# Mutating a minibinder against a GNAT family acetyltransferase

The target is a GNAT family acetyltransferase from Lachnospiraceae.

Target sequence: MITDHNLPLNYIKKENLTGSYQGMRFMFTKEEEGLLVYIWPEPYCFEKTEDAKKTAKLFDFSEEGKLAAIDWMNEQYQARKSEWQSAVDY

Starting binder sequence: SNLKKLEEALDLFIPILFGRVIDLTQKLLFGGKKNIDVDKVIKKVISKEYKKQSKKEPDLFLKNRKIVKKVIDEHRDKMKKKAERIIKIFKNQ

Structure prediction before any mutation:
């Protein structure tokens, strides 16, 4: 499970924050005064992944929006778990 | 407790390491690197990200340095396998 321990909003203002949680790639970015979150399956980085494979959701750029984004990501991980696990193919 | 807060912090930190390893590996491949030293990539990512977190939260990451190293080392083989898979896919295309 991904947690919101000290997700750095000040860092995200300046630079995208990417990661991978068990086959689910993610990117936090600042867009239009909001926190835009992308998720997509492994194995590729954002730029090399087809747009059709990306899911995006916009949240408030605030502590409340950050918590909502993390909750949404964990919900998406569980709801689409077979998709993320198929991507790792181990 | 301090250990519970550390576990929560690592639940974000570890996914960031995996993403950075994947992204750096792909950056090097698309930049034309013929041979990628995956152990070196992982070492560089871990060093950089650990420094960031130790500066931000020294009471969690620096004070518990041995525990953080142990958790990172438990994931090292999986990070290596992900990087090696990307290299294999890239070279087989």
């Amino acid at each position: 499970m991904i947690t919101d321990h000290n997700l750095p909003l000040n860092y995200i203002k300046k630079e995208n924050l990417t990661g991978s949680y068990q086959g689910m790639r993610f990117m936090f970015t600042k867009e239009e005064e909001g926190l835009l979150v992308y998720i997509w399956p492994e194995p590729y980085c954002f730029e090399k992944t087809e747009d059709a494979k990306k899911t995006a959701k916009l949240f408030d750029f605030s502590e409340e929006g950050k918590l909502a984004a993390i909750d949404w990501m964990n919900e998406q991980y569980q709801a689409r778990k077979s998709e993320w696990q198929s991507a790792v193919d181990y | 407790s301090n250990l519970k807060k550390l576990e929560e912090a690592l639940d974000l930190f570890i996914p960031i390491l995996f993403g950075r390893v994947i992204d750096l590996t792909q950056k090097l491949l698309f930049g034309g690197k013929k041979n990628i030293d995956v152990d070196k990539v992982i070492k560089k990512v871990i060093s950089k990200e650990y420094k960031k977190q130790s500066k931000k939260e020294p009471d969690l990451f620096l004070k518990n340095r041995k525990i953080v190293k142990k958790v990172i080392d438990e994931h090292r083989d999986k990070m290596k396998k992900k990087a090696e898979r990307i290299i294999k896919i890239f070279k087989n295309q």

Every structure and outcome here is a computed prediction, and none comes from measurement.

## Helix 3 and the target's C-terminal end

In binder helix 3, Arg85 forms a salt bridge with target Asp89. Would you estimate that Arg85Lys improves, impairs or maintains binding?

It likely improves binding, and this mutant becomes the working design. Lys85 rests against target Tyr90 instead, while binder Glu8 gains a hydrogen bond to target His5 and binder Leu12 reaches target Phe26. Lysine's flexible chain may suit the aromatic ring, though the distant shifts could also contribute.

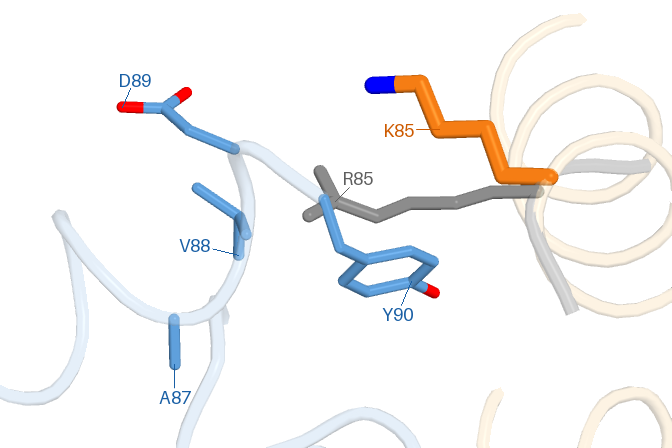
Arg85Lys is shown with the old side chain gray, the new one orange, and target Val88, Asp89 and Tyr90 blue. Each close-up shows one of several predicted models, with close polar atoms joined by dashes; the text goes by what most predictions agree on, which may be fewer bonds.

## Helix 1 along the target's strands

Binder Pro15 contacts target Tyr21 and Phe26 and shares a backbone hydrogen bond with Ser20. Binder Gln26 bonds to the target backbone at Pro43 and Cys45. Does Pro15Leu with Gln26Leu bring stronger binding?

No, predicted binding roughly matches the working design, which stays. Leu15 keeps the backbone bond and adds target Ile2, while Leu26 lies against target Tyr44 and Cys45 without hydrogen bonds. Added nonpolar contact may offset the lost polar bonds.

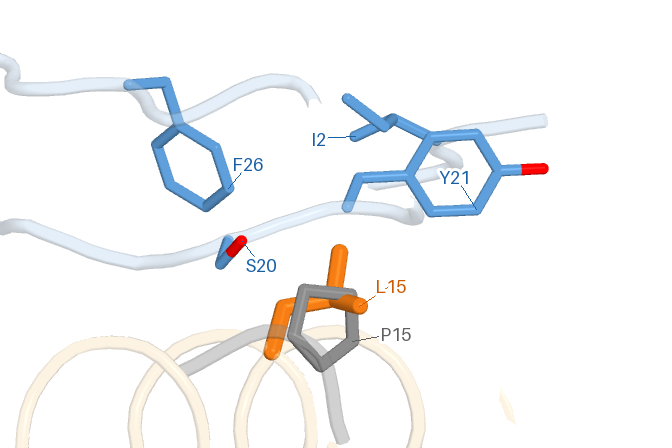
Pro15Leu is shown with target Ile2, Ser20, Tyr21 and Phe26.

Binder Leu12 touches target Leu7 and Phe26, and binder Ile89 touches target Pro43 and Tyr90. Do Leu12Met and Ile89Gln make a weaker binder?

Yes, it is predicted to be weaker, and both are dropped. Met12 exchanges target Leu7 for His5, and Gln89 trades its packing for a hydrogen bond to target Tyr44. Lost hydrophobic contact at either site could be responsible.

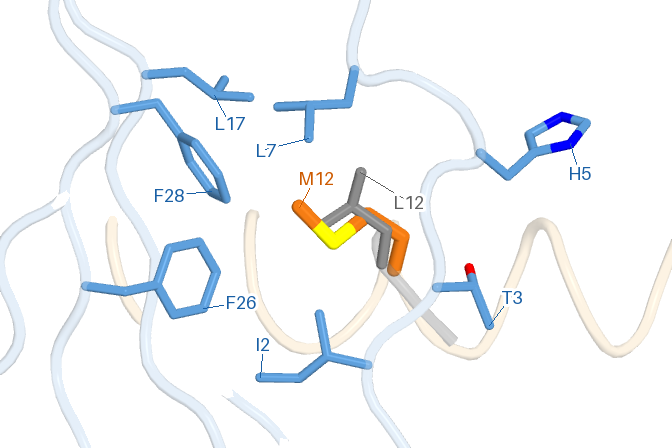
Leu12Met is shown with target His5, Leu7 and Phe26.

Binder Pro15 sits against target Tyr21 and Phe26, while binder Asp23 hydrogen-bonds to target Thr18 and pairs with Arg25. Is the mutant with Pro15Ile and Asp23Thr better, worse or tied?

Far worse, by prediction, so it is discarded. No reliable bound arrangement emerges. Threonine cannot replace the negative charge, and branched isoleucine may fit poorly where leucine seemed tolerable, but the two effects cannot be separated.

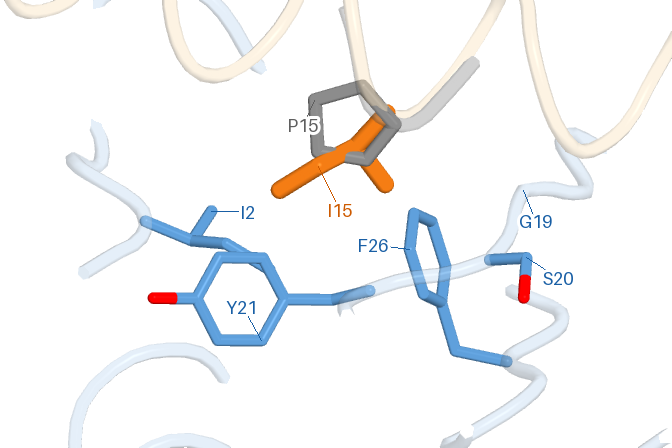
Pro15Ile is laid onto the working design's pose beside target Ser20, Tyr21 and Phe26.

## Contacts near the target's two ends

In helix 3, binder Leu60 grazes target His5 and binder Lys85 leans on target Tyr90. What is the expected outcome of Leu60Ala with Lys85Pro?

Probably diminished binding, so neither is kept. Ala60 has no stable contact, Pro85 still meets Tyr90, and binder Ile89 loses target Pro43. Proline lacks a backbone amide hydrogen and may distort the helix.

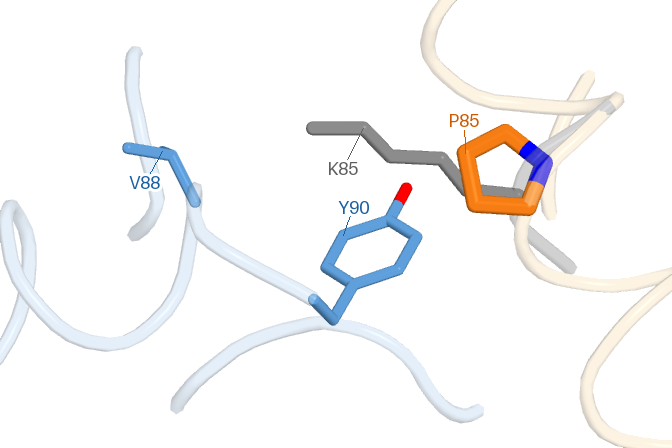
Lys85Pro is shown with target Val88 and Tyr90.

Would you estimate that Leu60Ser alone, replacing the binder leucine that brushes target His5, improves, impairs or maintains binding?

It likely maintains binding, and the working design is unchanged. Ser60 makes no lasting contact, and binder Glu8 lets go of His5. These contacts appear dispensable, which points toward proline as the previous mutant's problem.

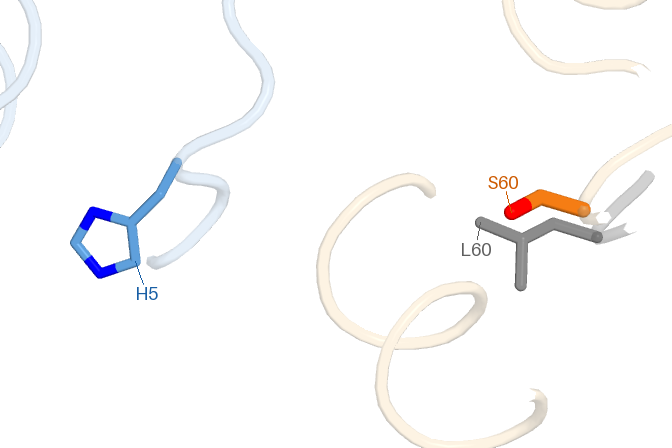
Leu60Ser is shown with target His5.

Binder Glu8 contacts target Thr3 and His5, and binder Leu12 meets target Leu7 and Phe26. Binder Asp23 pairs with target Arg25, and binder Lys52 bonds to target Tyr11. Do Glu8Gln, Leu12Phe, Asp23Ser and Lys52Ala bring stronger binding?

No, predicted binding weakens sharply, and all are dropped. The complex is too uncertain for contacts to be read. Removing Asp23's charge is again a suspect, although bulky phenylalanine or the other mutations could also matter.

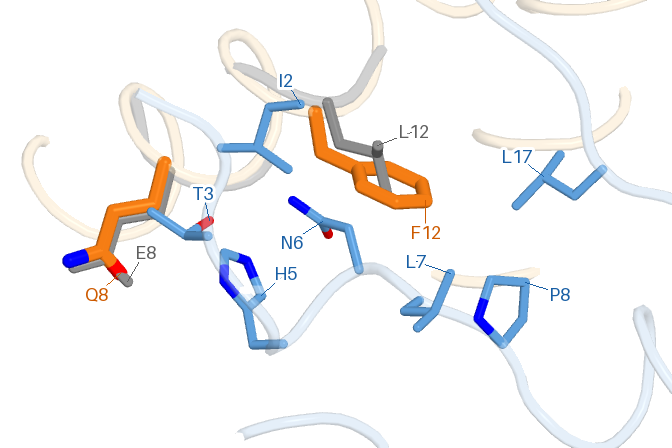
Leu12Phe and Glu8Gln are laid onto the working design's pose near target Thr3, His5 and Leu7.

## Helix 2 and the preceding loop

Neither Ile36, in a binder loop, nor Gln53, in helix 2, touches the target consistently. Do Ile36Val and Gln53Lys make a weaker binder?

Not weaker; it is predicted to be stronger, and both join the working design. Neither new residue makes a stable target contact, and binder Glu8 loses target His5, so the contacts do not explain the gain.

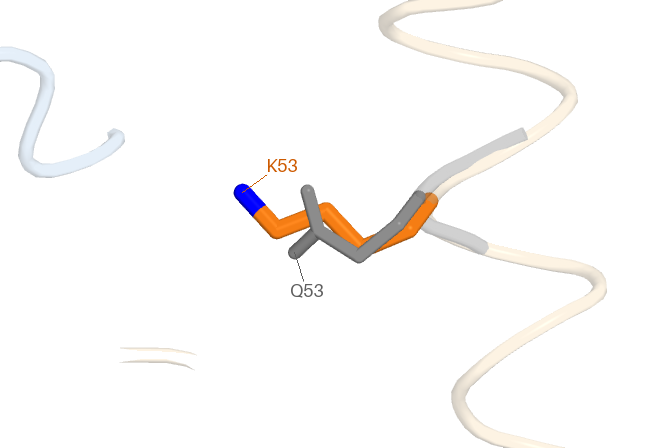
Gln53Lys is shown with no target residue close enough to draw.

## The middle of helix 1

Binder Asp11 hydrogen-bonds to target Thr3, and binder Ile22 lies against target Arg25 and Glu42. Is the mutant with Asp11Pro and Ile22Leu better, worse or tied?

Worse in the prediction, and it is set aside. Pro11 touches Thr3 without the hydrogen bond, Leu22 keeps only Glu42, and binder Leu12 loses target Ile2 and Asp4. Proline may disturb the helix here, or leucine may fit less snugly.

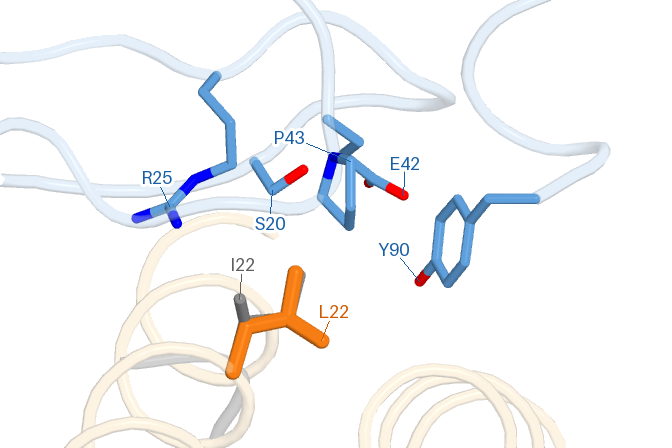
Ile22Leu is shown with target Arg25, Glu42 and Pro43.

Binder Gly19 just skims the target's own Gly19, Ser20 and Arg25, and binder Ile22 contacts target Arg25 and Glu42. What is the expected outcome of Gly19Asp with Ile22Leu?

Probably much diminished binding, so both are rejected. The binder adopts a different pose, with Asp19 forming a salt bridge to target Arg25 and touching Cys45, while Leu22 has no stable contact. The original arrangement may lack room for a side chain at position 19, even one of complementary charge.

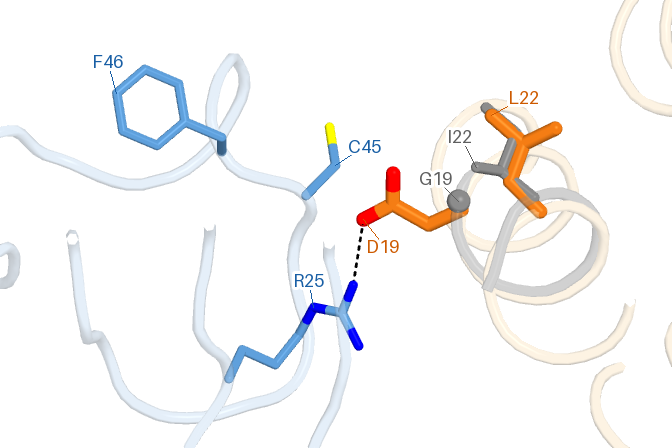
Gly19Asp and Ile22Leu are shown near target Arg25, Cys45 and Phe46, with the old binder laid onto the new pose.

Binder Arg20 hydrogen-bonds to target Tyr11 and Thr18. Would you estimate that Arg20His improves, impairs or maintains binding?

It likely impairs binding severely, so arginine stays. His20 makes neither bond and only brushes Thr18. Histidine is shorter and usually uncharged, and probably cannot reach the partners available to arginine.

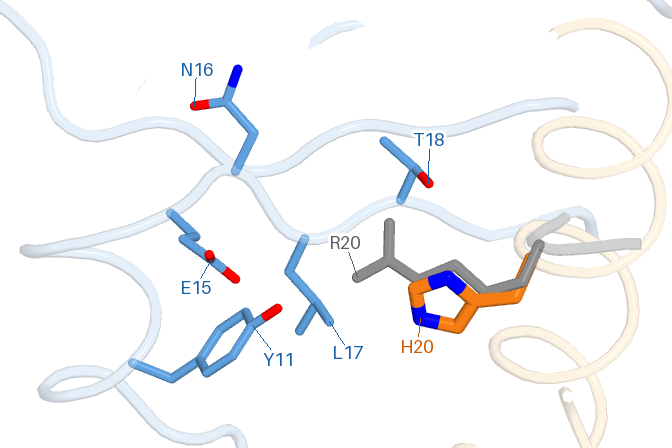
Arg20His is shown with target Tyr11, Asn16 and Thr18.

## Around target Tyr11 and along helix 1

Binder loop residue Glu57 lightly touches target Asn6, while binder Val21, Ser47 and His75 make no consistent contact. Do Val21Ile, Ser47Ala, Glu57Gln and His75Asn bring stronger binding?

Yes, stronger binding is predicted, and all four enter the working design. Gln57 settles against target Pro8 and Tyr11, binder Lys5 meets target Asn6, and binder Lys85 bonds to the backbone of target Val88. Binder Arg20 now rests on target Thr18 rather than bonding to it. Neutral glutamine may be easier to place against these rings than glutamate, but no mutation can be credited alone.

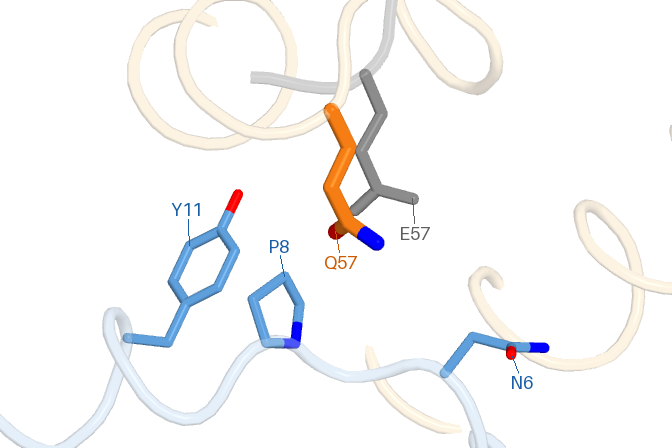
Glu57Gln is shown with target Asn6, Pro8 and Tyr11.

Binder Glu8 touches target Thr3, and binder Phe18 grazes target Ser20. Binder Arg20 bonds to the backbone of target Asn16, and binder Phe30 lies along target Lys48. Do Glu8Trp, Phe18Leu, Arg20Ser and Phe30Asp make a weaker binder?

Yes, it is predicted to be far weaker, and none is kept. Trp8 and Leu18 retain the old contacts and Asp30 forms a salt bridge with Lys48, but Ser20 loses hold of the target. Given Arg20His, the missing arginine is a plausible cause.

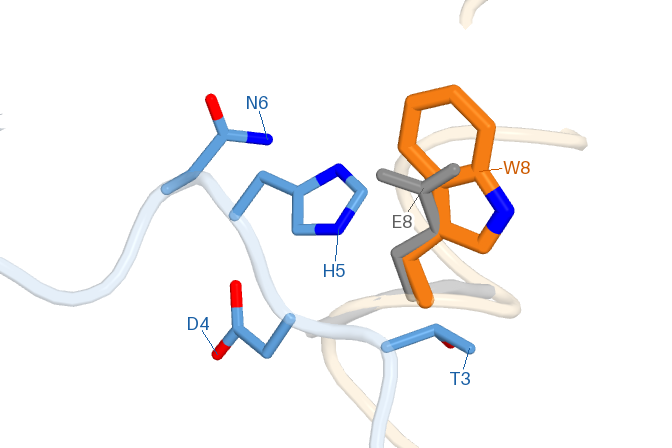
Glu8Trp is shown with target Thr3, Asp4, His5 and Asn6.

Binder Lys53, in helix 2, now lies against target Tyr11. Is Lys53Ala better, worse or tied?

About tied in predicted binding, so the working design keeps lysine. Ala53 scarcely reaches Tyr11. Binder Lys56 and Gln57 also contact that tyrosine and may make the long side chain redundant.

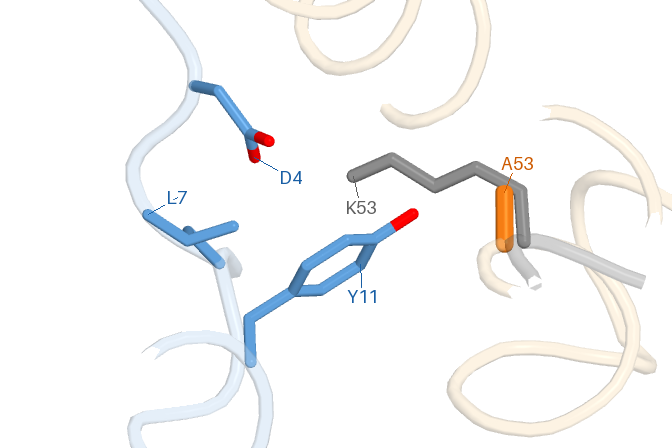
Lys53Ala is shown with target Asp4, Leu7 and Tyr11.

Binder Gly19 makes only glancing contact with target Gly19, Ser20 and Arg25. What is the expected outcome of Gly19Leu?

Probably much diminished binding, and glycine stays. No dependable pose is found. Together with the aspartate mutant, this suggests that helix 1 passes too close to the target strand for such side chains, whether charged or nonpolar.

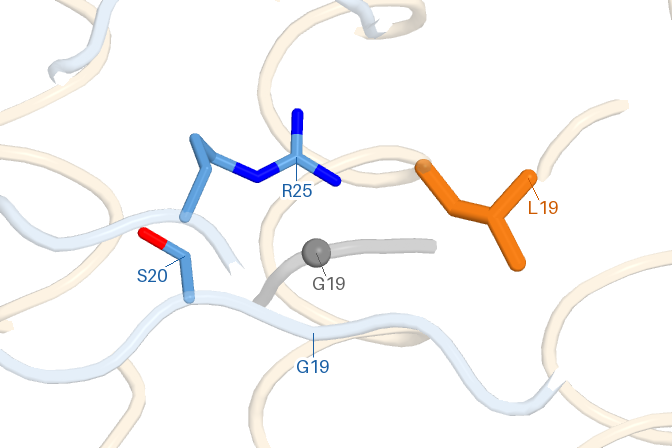
Gly19Leu is laid onto the working design's pose beside target Gly19, Ser20 and Arg25.

Binder Ala9 brushes target Asp4, binder Ile22 meets target Glu42, and binder Lys56 rests on target Tyr11. Binder Lys85 engages target Val88 and Tyr90. Would you estimate that Ala9Thr, Ile22Val, Lys56Glu and Lys85Leu together improve, impair or maintain binding?

They likely impair it and are dropped. Thr9 presses against Asp4 and Glu56 keeps Tyr11, but Val22 only grazes target Arg25 and Pro43. Leu85 has no stable contact, and binder Ile86 loses Tyr90. Looser contact at positions 22 and 85 may be the cause, though the charge reversal could contribute.

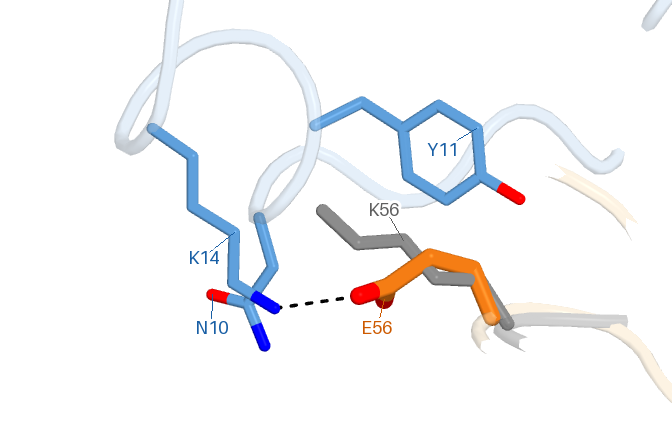
Lys56Glu is shown with target Asn10, Tyr11 and Lys14.

## The whole interface

The best design carries Val21Ile, Ile36Val, Ser47Ala, Gln53Lys, Glu57Gln, His75Asn and Arg85Lys, and is predicted to bind far better than the start.

Final binder sequence: SNLKKLEEALDLFIPILFGRIIDLTQKLLFGGKKNVDVDKVIKKVIAKEYKKKSKKQPDLFLKNRKIVKKVIDENRDKMKKKAEKIIKIFKNQ

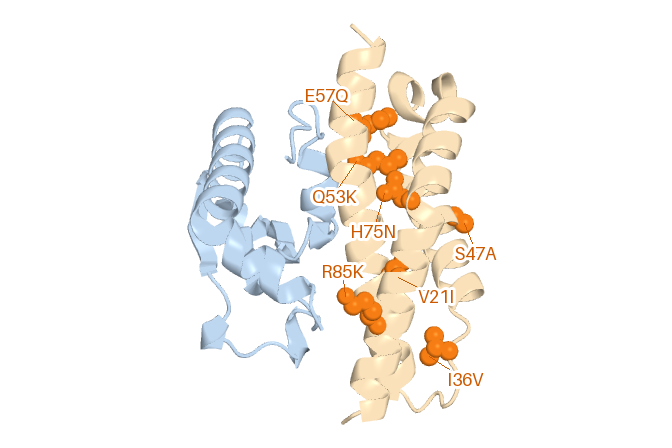
The final complex shows the target pale blue and the binder pale orange, with side chains that differ from the start as orange spheres.

The predictions favor preserving the face of helix 1. The clearest cases, each tested alone, are binder Gly19, which seems to allow close approach, and Arg20, whose long side chain reaches target Asn16 and Thr18. Combined mutants suggest keeping an acid at binder position 23 opposite target Arg25, leucine at 12 against target Leu7 and Phe26, and isoleucine at 22. Positions 15 and 26 tolerate a joint change to leucine.

Gains come around this core. The predictions favor lysine at binder position 85 beside target Tyr90 and, less certainly, neutral glutamine at 57 against target Pro8 and Tyr11 and nonpolar isoleucine at 89 against target Pro43. They argue against adding bulk at 19 or shortening 20, and more tentatively against removing the charge at 23 or placing proline at 11 or 85. A new salt bridge does not guarantee better predicted binding when the fit of helix 1 suffers.